# A minibinder against a Cellvibrio CoA pyrophosphatase

Our target is a CoA pyrophosphatase from Cellvibrio. The site we'll look at spans several strands, a nearby helix and the adjoining loops. Everything here is computed rather than measured: a model predicts each complex and judges how binding changes.

Here is the target: MDSRARAAVILLLSRGDSPALLFTKRALHLRRHPGEVCFPGGMHEPQDLNLLATALREMEEEIGLPPDQVTVLGRLPDFHTRAGTEVASFVASMDASYPLVPCLSELDSVFWVPLALFENGLKVRVDHFEKGNHTYQIPVYHYQGYEIWGFTAAVTERFLKVVQQANLPK

And here is our starting binder, 84 residues long: MDKYEAKINLALYMPIGESYEEFKKLAIEDLKNKGLPITEEEFDKLAIEYAESKSKNGEDLTEENKENARAAFLMFLEEKVRKR

Predicted structure:
């Protein structure tokens, strides 16, 4: 295993009977991924004990949400960015009324997408991506002028399967 | 942790099949066949208890780890029911 950088993101799910998922939109002036919709998160740094610590540190820096305000529920299978960065994706719950403080030097905006809406009309297309012997189909979602695509959309799709398993008795 | 959060935790960490409700149904039937009947409410309470004990890890999950977690949960469930 080489010394490739690793990253972590956190999927923040609001508590209650109408749960929603929190996204950020990166500021347009940033050198990497300007204007791209992401989950809170960032690159591992030496002071981080583990990748969960990375996600929680970046969460607090980016949206002002302290780690003691979330309940960590678990981790999705790891994903790799197109550049090959390994990304751990954690899932946590929070109170949607907690007063967030977005870091406006790094973020254009922070927004919630109700989970119920992913069932109806948000997916506008499916992008196809080939790597090695595998073909990947990644959804693209549109919500109120935001575009959710690439890594963020792939992680979202995987999380929606977990939501289905947790919520869908027959 | 509430019931919804526990269901998400279990779905993240173990192979529960198509849904939590199907997993619960099969687990309750298995316990009944062992002479250890429980109600759905009792199952849900134990699932919350288990999820709260396991909710804080940042561990990478392999398929083997998930199968071990499933077995551990089922063993936890049986032990609790035998001792009630």
């Amino acid at each position: 295993m080489d010394s490739r950088a690793r990253a972590a993101v956190i999927l923040l799910l609001s508590r209650g009977d109408s749960p929603a998922l929190l996204f950020t939109k990166r500021a347009l002036h940033l050198r990497r991924h300007p204007g791209e919709v992401c989950f809170p998160g960032g690159m591992h740094e030496p002071q981080d004990l583990n990748l969960l610590a990375t996600a929680l540190r970046e969460m607090e820096e980016e949206i002002g949400l302290p780690p003691d305000q979330v309940t960590v529920l678990g981790r999705l299978p790891d994903f790799h960015t197109r550049a090959g960065t390994e990304v751990a994706s954690f899932v946590a719950s929070m109170d949607a009324s907690y007063p967030l403080v977005p870091c406006l030097s790094e973020l254009d905006s922070v927004f919630w997408v109700p989970l119920a809406l992913f069932e109806n009309g948000l997916k506008v297309r499916v992008d196809h991506f080939e790597k090695g012997n595998h073909t990947y189909q990644i959804p693209v979602y549109h919500y109120q002028g935001y575009e959710i695509w690439g890594f963020t959309a792939a992680v979202t799709e995987r999380f929606l399967k977990v939501v289905q398993q947790a919520n869908l008795p027959k | 942790m509430d019931k919804y959060e526990a269901k998400i935790n279990l779905a993240l960490y173990m192979p529960i099949g198509e849904s939590y409700e199907e997993f619960k149904k099969l687990a309750i039937e298995d316990l009944k066949n062992k002479g250890l009947p429980i109600t759905e409410e009792e199952f849900d309470k134990l699932a919350i208890e288990y999820a709260e004990s396991k909710s804080k890890n940042g561990e990478d999950l392999t398929e083997e780890n998930k199968e071990n977690a499933r077995a551990a949960f089922l063993m936890f469930l049986e032990e609790k029911v035998r001792k009630r």

The binder's first helix lies across the target's Leu73, Val91 and Val162, and the loop after it runs past the target's Gln165. We'll compare each mutant with the current lead, which for now is this starting design.

## The first helix and its neighbors

We begin with glutamate 5 to serine. The binder's Glu5 forms a salt bridge with the target's Arg15, hydrogen-bonds to Ser93, and rests against Leu73 and Ser93. Introducing serine is predicted to lower binding. It keeps the hydrogen bond and the Leu73 contact, but being short and neutral, it cannot make the salt bridge. That probably explains the drop, which comes despite new contacts from the binder's Asp2 and Tyr4.

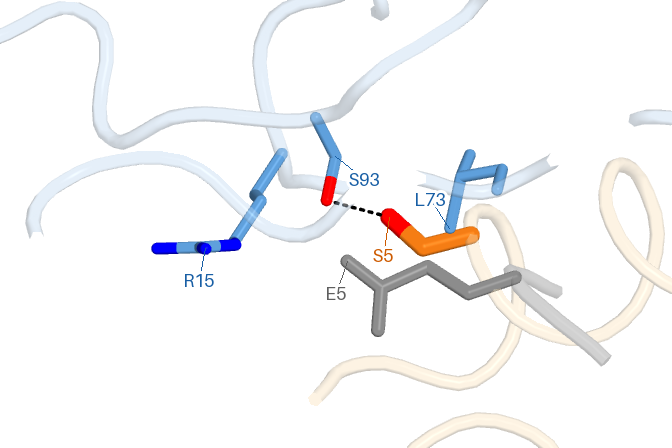
Glutamate 5 to serine beside Arg15, Leu73 and Ser93, with the old side chain in gray, the new one in orange and target residues in blue. The close-ups each come from a single predicted structure, whose polar contacts are dashed; only those that persist from model to model count as bonds in the text.

Next we change both asparagine 9 and leucine 12 to tyrosine. Asn9 hydrogen-bonds to the backbone of the target's Leu73, while Leu12 nestles among Leu73, Gly74, Leu76, Val91 and Val162. Engineered into the current lead, the pair sharply loosens predicted binding, and the model cannot place the binder reliably. Perhaps the rings are too bulky, though we can't say which matters.

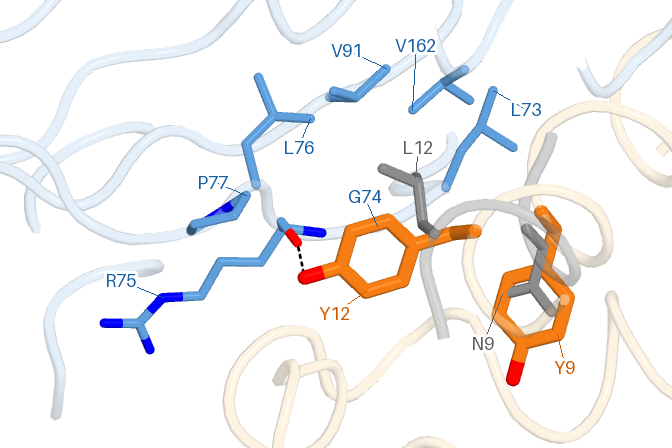
Tyrosines replacing Asn9 and Leu12, near the target's Leu73, Leu76, Val91 and Val162.

Out in the loop, take serine 19 to tyrosine. Ser19 only grazes the target's Gln165. What happens to predicted binding is that it falls a long way. No dependable pose emerges, and the serine's faint contact doesn't explain why.

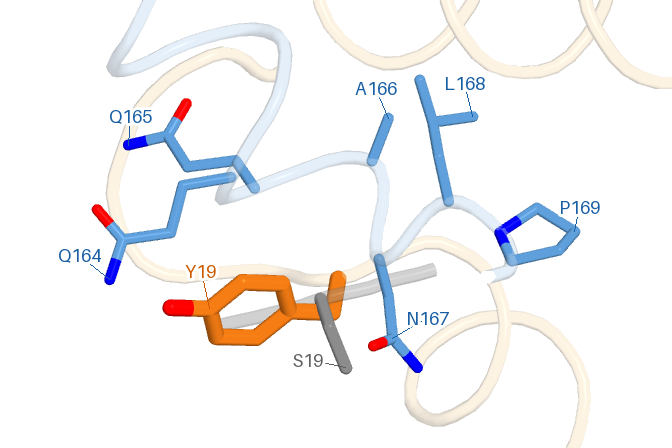
Serine 19 to tyrosine, beside the target's Gln164 through Pro169.

Now we combine leucine 12 to tyrosine, glutamate 18 to aspartate and glutamate 59 to tyrosine. Leu12 fills its hydrophobic patch, while Glu18 and Glu59 just brush the target's Gln165 and Arg75, respectively. Introducing all three is expected to lower binding greatly, again without a settled pose. Tyr12 recurs here, so I suspect crowding, but it hasn't been tested alone.

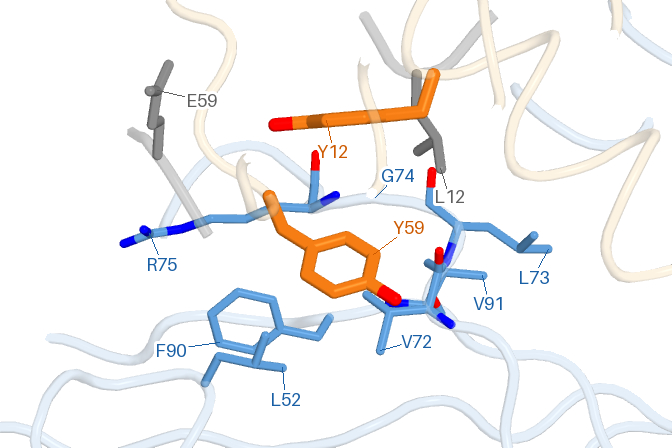
Tyrosines replacing Leu12 and Glu59, overlaid on the earlier pose near the target's Val72, Leu73, Arg75 and Val91.

Let's pair glutamate 5 to serine with lysine 56 to glutamate. Glu5 has its bridge to Arg15, and Lys56, in the third helix, skims the target's Leu52. Built into the current lead, these mutations loosen modelled binding. Glu56 now meets the target's Val72, but the salt bridge is gone and Leu12 loses touch with Leu76. Either loss could contribute.

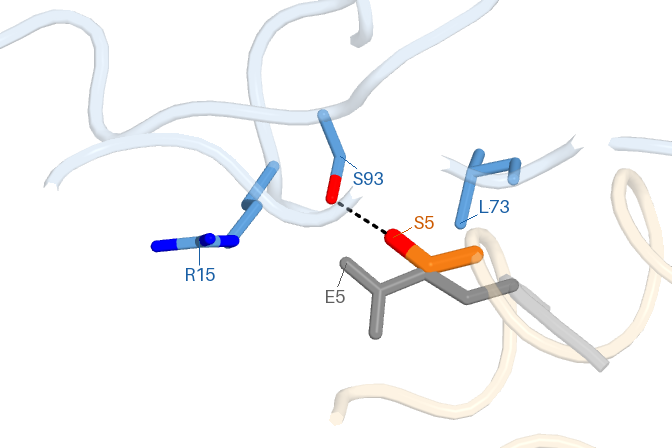
Glutamate 5 to serine in the double mutant, with the target's Arg15, Leu73 and Ser93.

What about glutamate 5 to leucine, with isoleucine 8 to leucine? Glu5 holds Arg15 and Ser93, and Ile8 sits against the target's Leu73 and Val162. Predicted binding goes down, and the pose becomes uncertain. Leucine cannot make glutamate's polar bonds, and shifting the branch point at position 8 may also disturb the fit.

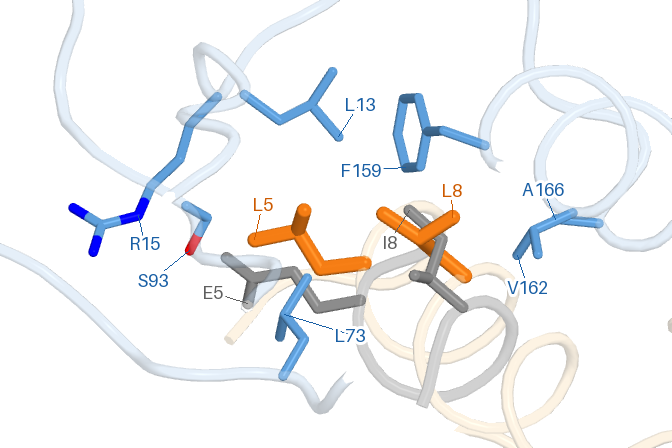
Leucines replacing Glu5 and Ile8, near the target's Arg15, Leu73, Ser93 and Val162.

This mutant takes isoleucine 8 to valine, serine 19 to alanine and lysine 56 to aspartate. Ile8 leans on Leu73 and Val162, whereas the other two hardly reach the target. Introducing the trio is predicted to lower binding steeply, leaving no trustworthy pose. The smaller valine might leave a gap, but we can't separate it from its companions.

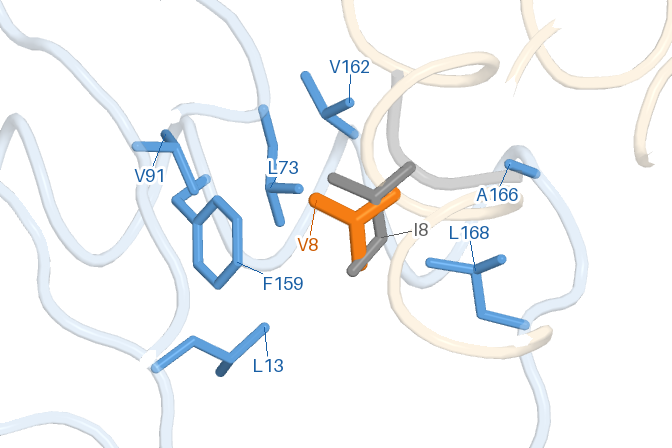
Isoleucine 8 to valine, among the target's Leu13, Leu73, Val91 and Val162.

## The face toward Gln165, and along the first helix

Now consider alanine 11 to leucine, serine 19 to tyrosine and alanine 72 to glutamate. Ala11 lightly touches the target's Val162 and Gln165, Ser19 grazes Gln165, and the binder's Ala72 has no lasting contact. Engineered into the current lead, these mutations tighten predicted binding, and we carry all three forward.

Leu11 now presses against Val162, Gln165 and Ala166, and Tyr19 lies along Gln164, Gln165 and Pro169. The binder's Glu21 reaches Leu168, and its Lys66 no longer sits near the like-charged Arg158. Glu72 has no steady partner. Remember that Tyr19 alone fared badly. Perhaps Leu11 seats this edge so the ring can settle, but no mutant isolates that effect.

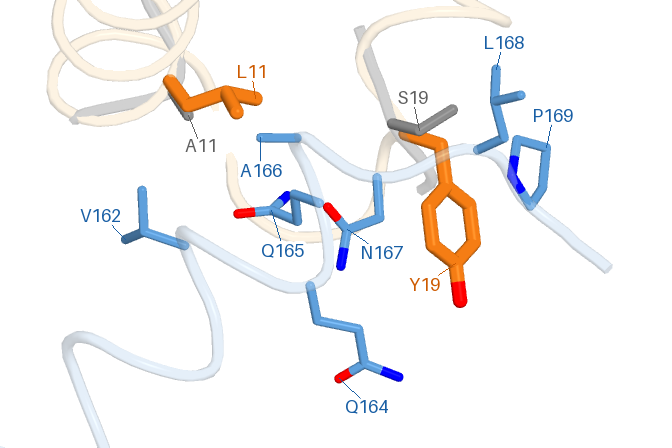
Alanine 11 to leucine and serine 19 to tyrosine, against the target's Val162, Gln164, Gln165, Ala166 and Pro169.

On this new lead, we try glutamate 5 to asparagine. Glu5 still bonds to Arg15 and Ser93 and touches Leu73. What happens to computed binding is that it plunges, with no clear pose. Losing the charge may contribute, but serine lost it too at less cost, so the size of this drop is unexplained.

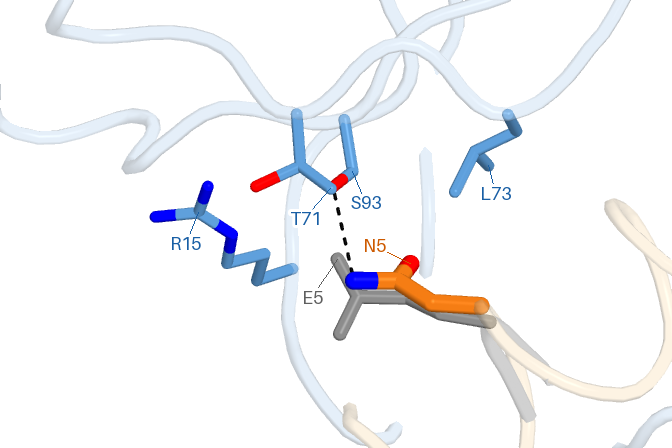
Glutamate 5 to asparagine, near the target's Arg15, Leu73 and Ser93.

Next come leucine 12 to glutamate and glutamate 64 to lysine. Leu12 occupies the patch around Leu76 and Val91, while Glu64 has no steady target contact. Introducing both is expected to lower binding drastically, and the model finds no convincing placement. Burying a charge among hydrophobic residues is costly, so Glu12 is the likelier cause.

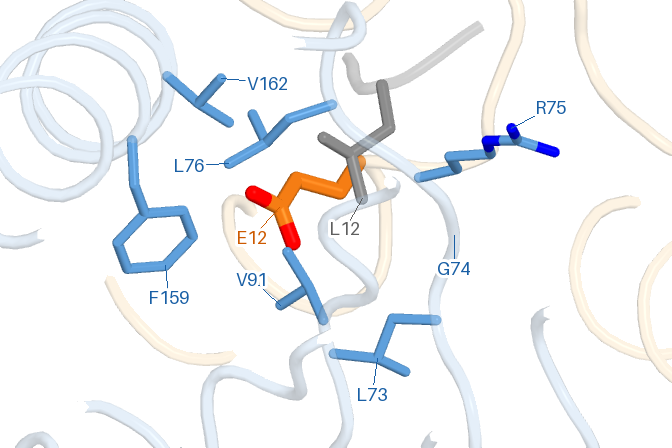
Leucine 12 to glutamate, overlaid on the earlier pose among the target's Leu73, Leu76, Val91 and Val162.

Then there's lysine 7 to tyrosine. Lys7 lies against the target's Ala166 and hydrogen-bonds to its backbone. Engineered into the current lead, this mutation greatly loosens predicted binding. The tyrosine scarcely reaches Ala166 and the hydrogen bond disappears. A flexible, amine-tipped chain apparently suits this spot better than a rigid ring.

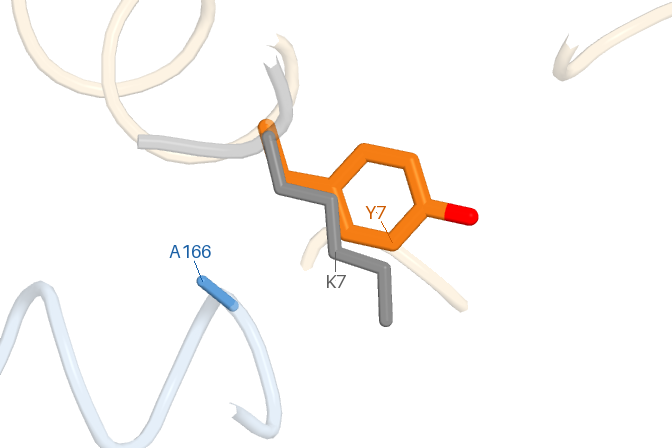
Lysine 7 to tyrosine, next to the target's Ala166.

Let's take asparagine 9 to leucine together with glutamate 18 to leucine. Asn9 hydrogen-bonds to the backbone of Leu73, and Glu18 now uses its own backbone to bond with Gln165. Predicted binding goes up, so this becomes the current lead. Leu9 trades the hydrogen bond for hydrophobic contact with Leu73, while Leu18 keeps the backbone bond. The new packing is a plausible reason, though either mutation could be responsible.

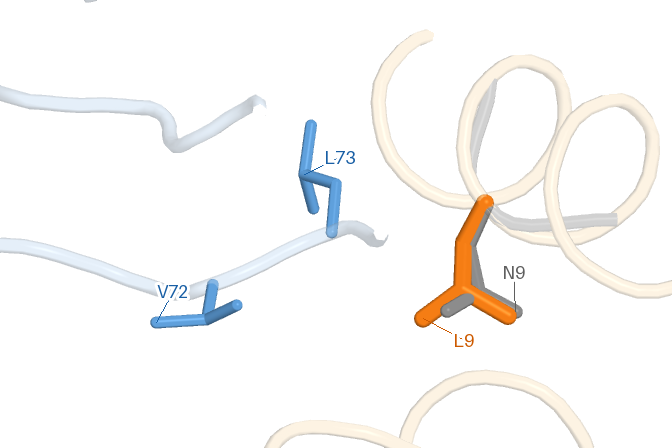
Asparagine 9 to leucine, beside the target's Val72 and Leu73.

## Around Val72 and Arg15

In the third helix, we change serine 55 to isoleucine. Ser55 hydrogen-bonds to the backbone of the target's Val72. Introducing isoleucine is predicted to leave binding about the same, and the lead stands. The new side chain merely brushes Thr71 and Val72, which suggests the lost hydrogen bond was worth little.

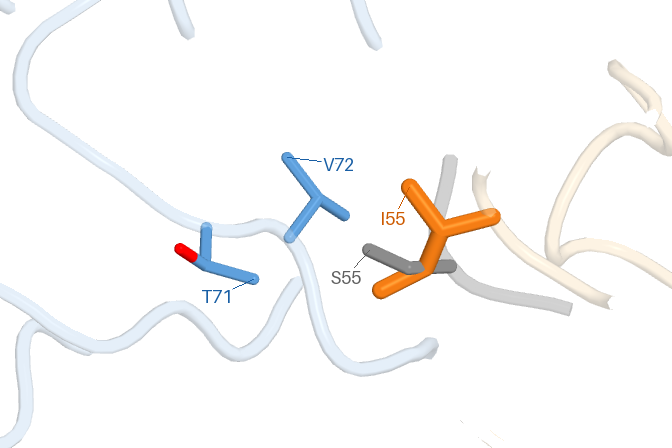
Serine 55 to isoleucine, near the target's Thr71 and Val72.

In the fourth helix, we try glycine 58 to valine. Gly58 has no steady target contact in the current lead. Engineered in, the mutation tightens modelled binding, and we keep it. Val58 settles against the target's Leu52 and Val72. The binder's Thr62 also gains contact with Phe90 and a backbone hydrogen bond to Arg75, while Glu64 forms a salt bridge with Arg75. Filling a hydrophobic gap seems to seat this whole segment.

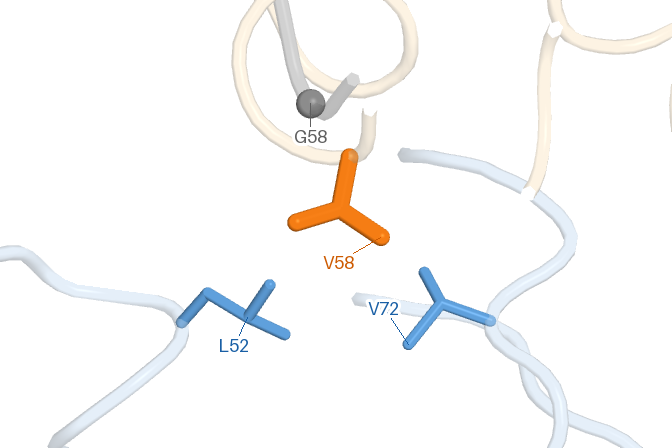
Glycine 58 to valine, with the target's Leu52 and Val72.

Now we combine glutamate 5 to serine with lysine 56 to proline. Glu5 engages Arg15 and Ser93, while Lys56 has no regular partner. What happens to predicted binding is that it drops. Ser5 bonds to Ser93 and touches Leu73, but lacks the salt bridge. Farther along, the binder's Val58 loses Leu52, Leu61 loses Val72, and Thr62 loses its bond to Arg75. Proline may be distorting the helix ahead of them.

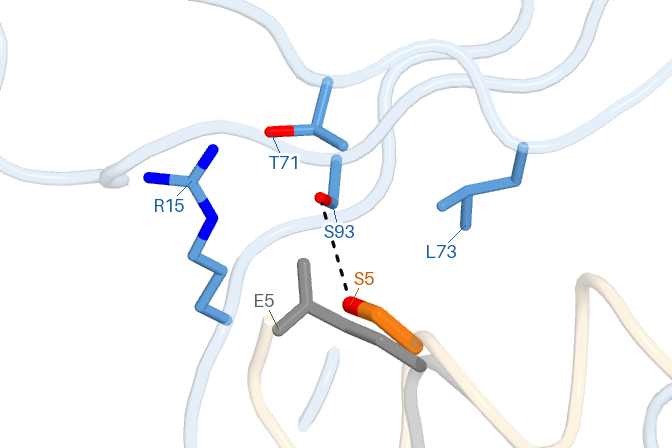
Glutamate 5 to serine in the proline-bearing mutant, near the target's Arg15, Leu73 and Ser93.

And glutamate 5 to serine by itself, on this lead? Again we're replacing the partner of Arg15 and Ser93. Introducing it is expected to leave binding roughly intact, so the lead is unchanged. Ser5 touches only Leu73, with both polar bonds gone. The stronger interface elsewhere may now cushion that loss, which also points toward proline as the trouble in the previous mutant.

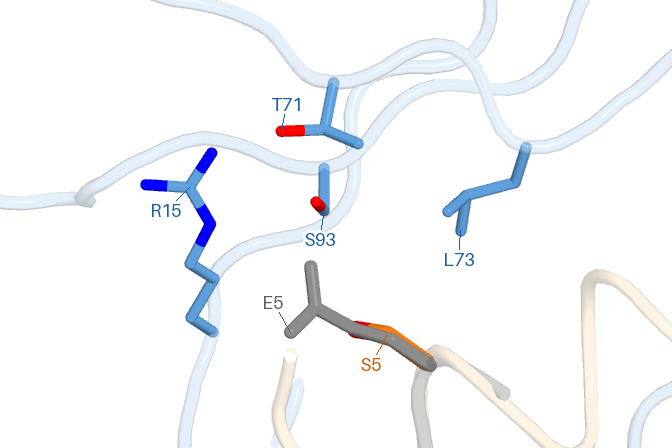
Glutamate 5 to serine alone, with the target's Arg15, Thr71, Leu73 and Ser93.

## What this target wants

The best design overall carries Leu9, Leu11, Leu18, Tyr19, Val58 and Glu72. It is predicted to bind far better than the start, with a confidently modelled interface.

Its sequence is: MDKYEAKILLLLYMPIGLYYEEFKKLAIEDLKNKGLPITEEEFDKLAIEYAESKSKNVEDLTEENKENARAEFLMFLEEKVRKR

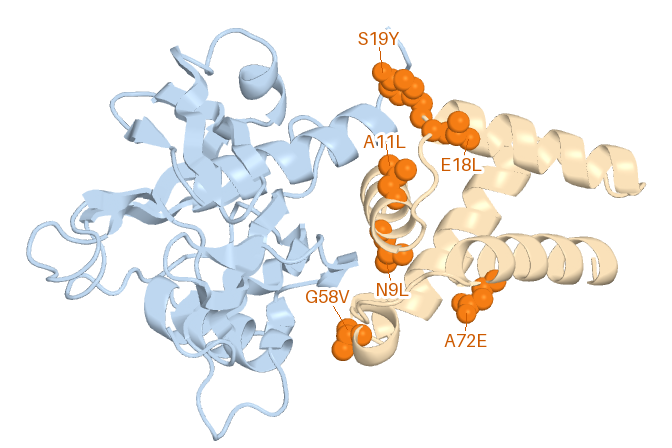
The final complex, with the target in pale blue, the binder in pale orange and side chains that differ from the start as orange spheres.

The predictions favor an aliphatic face on the binder's first helix, with Ile8, Leu9, Leu11 and Leu12 covering the target from Leu73 to Val162. They favor a second hydrophobic foothold, Val58 against Leu52 and Val72, with Thr62 and Glu64 engaging Arg75. Along the target's Gln165, binder positions 18 and 20 supply backbone hydrogen bonds, and Tyr19 adds packing, though it helps, if at all, only alongside other mutations.

At the edges, the model prefers Lys7 reaching the backbone of Ala166, and Glu5 pairing with Arg15, although serine is tolerated there in the best design. It argues against tyrosine at 7 and asparagine at 5. Less firmly, since these come only in combinations, it also argues against a ring at 9, a ring or charge at 12, reshaping Ile8, and proline at 56.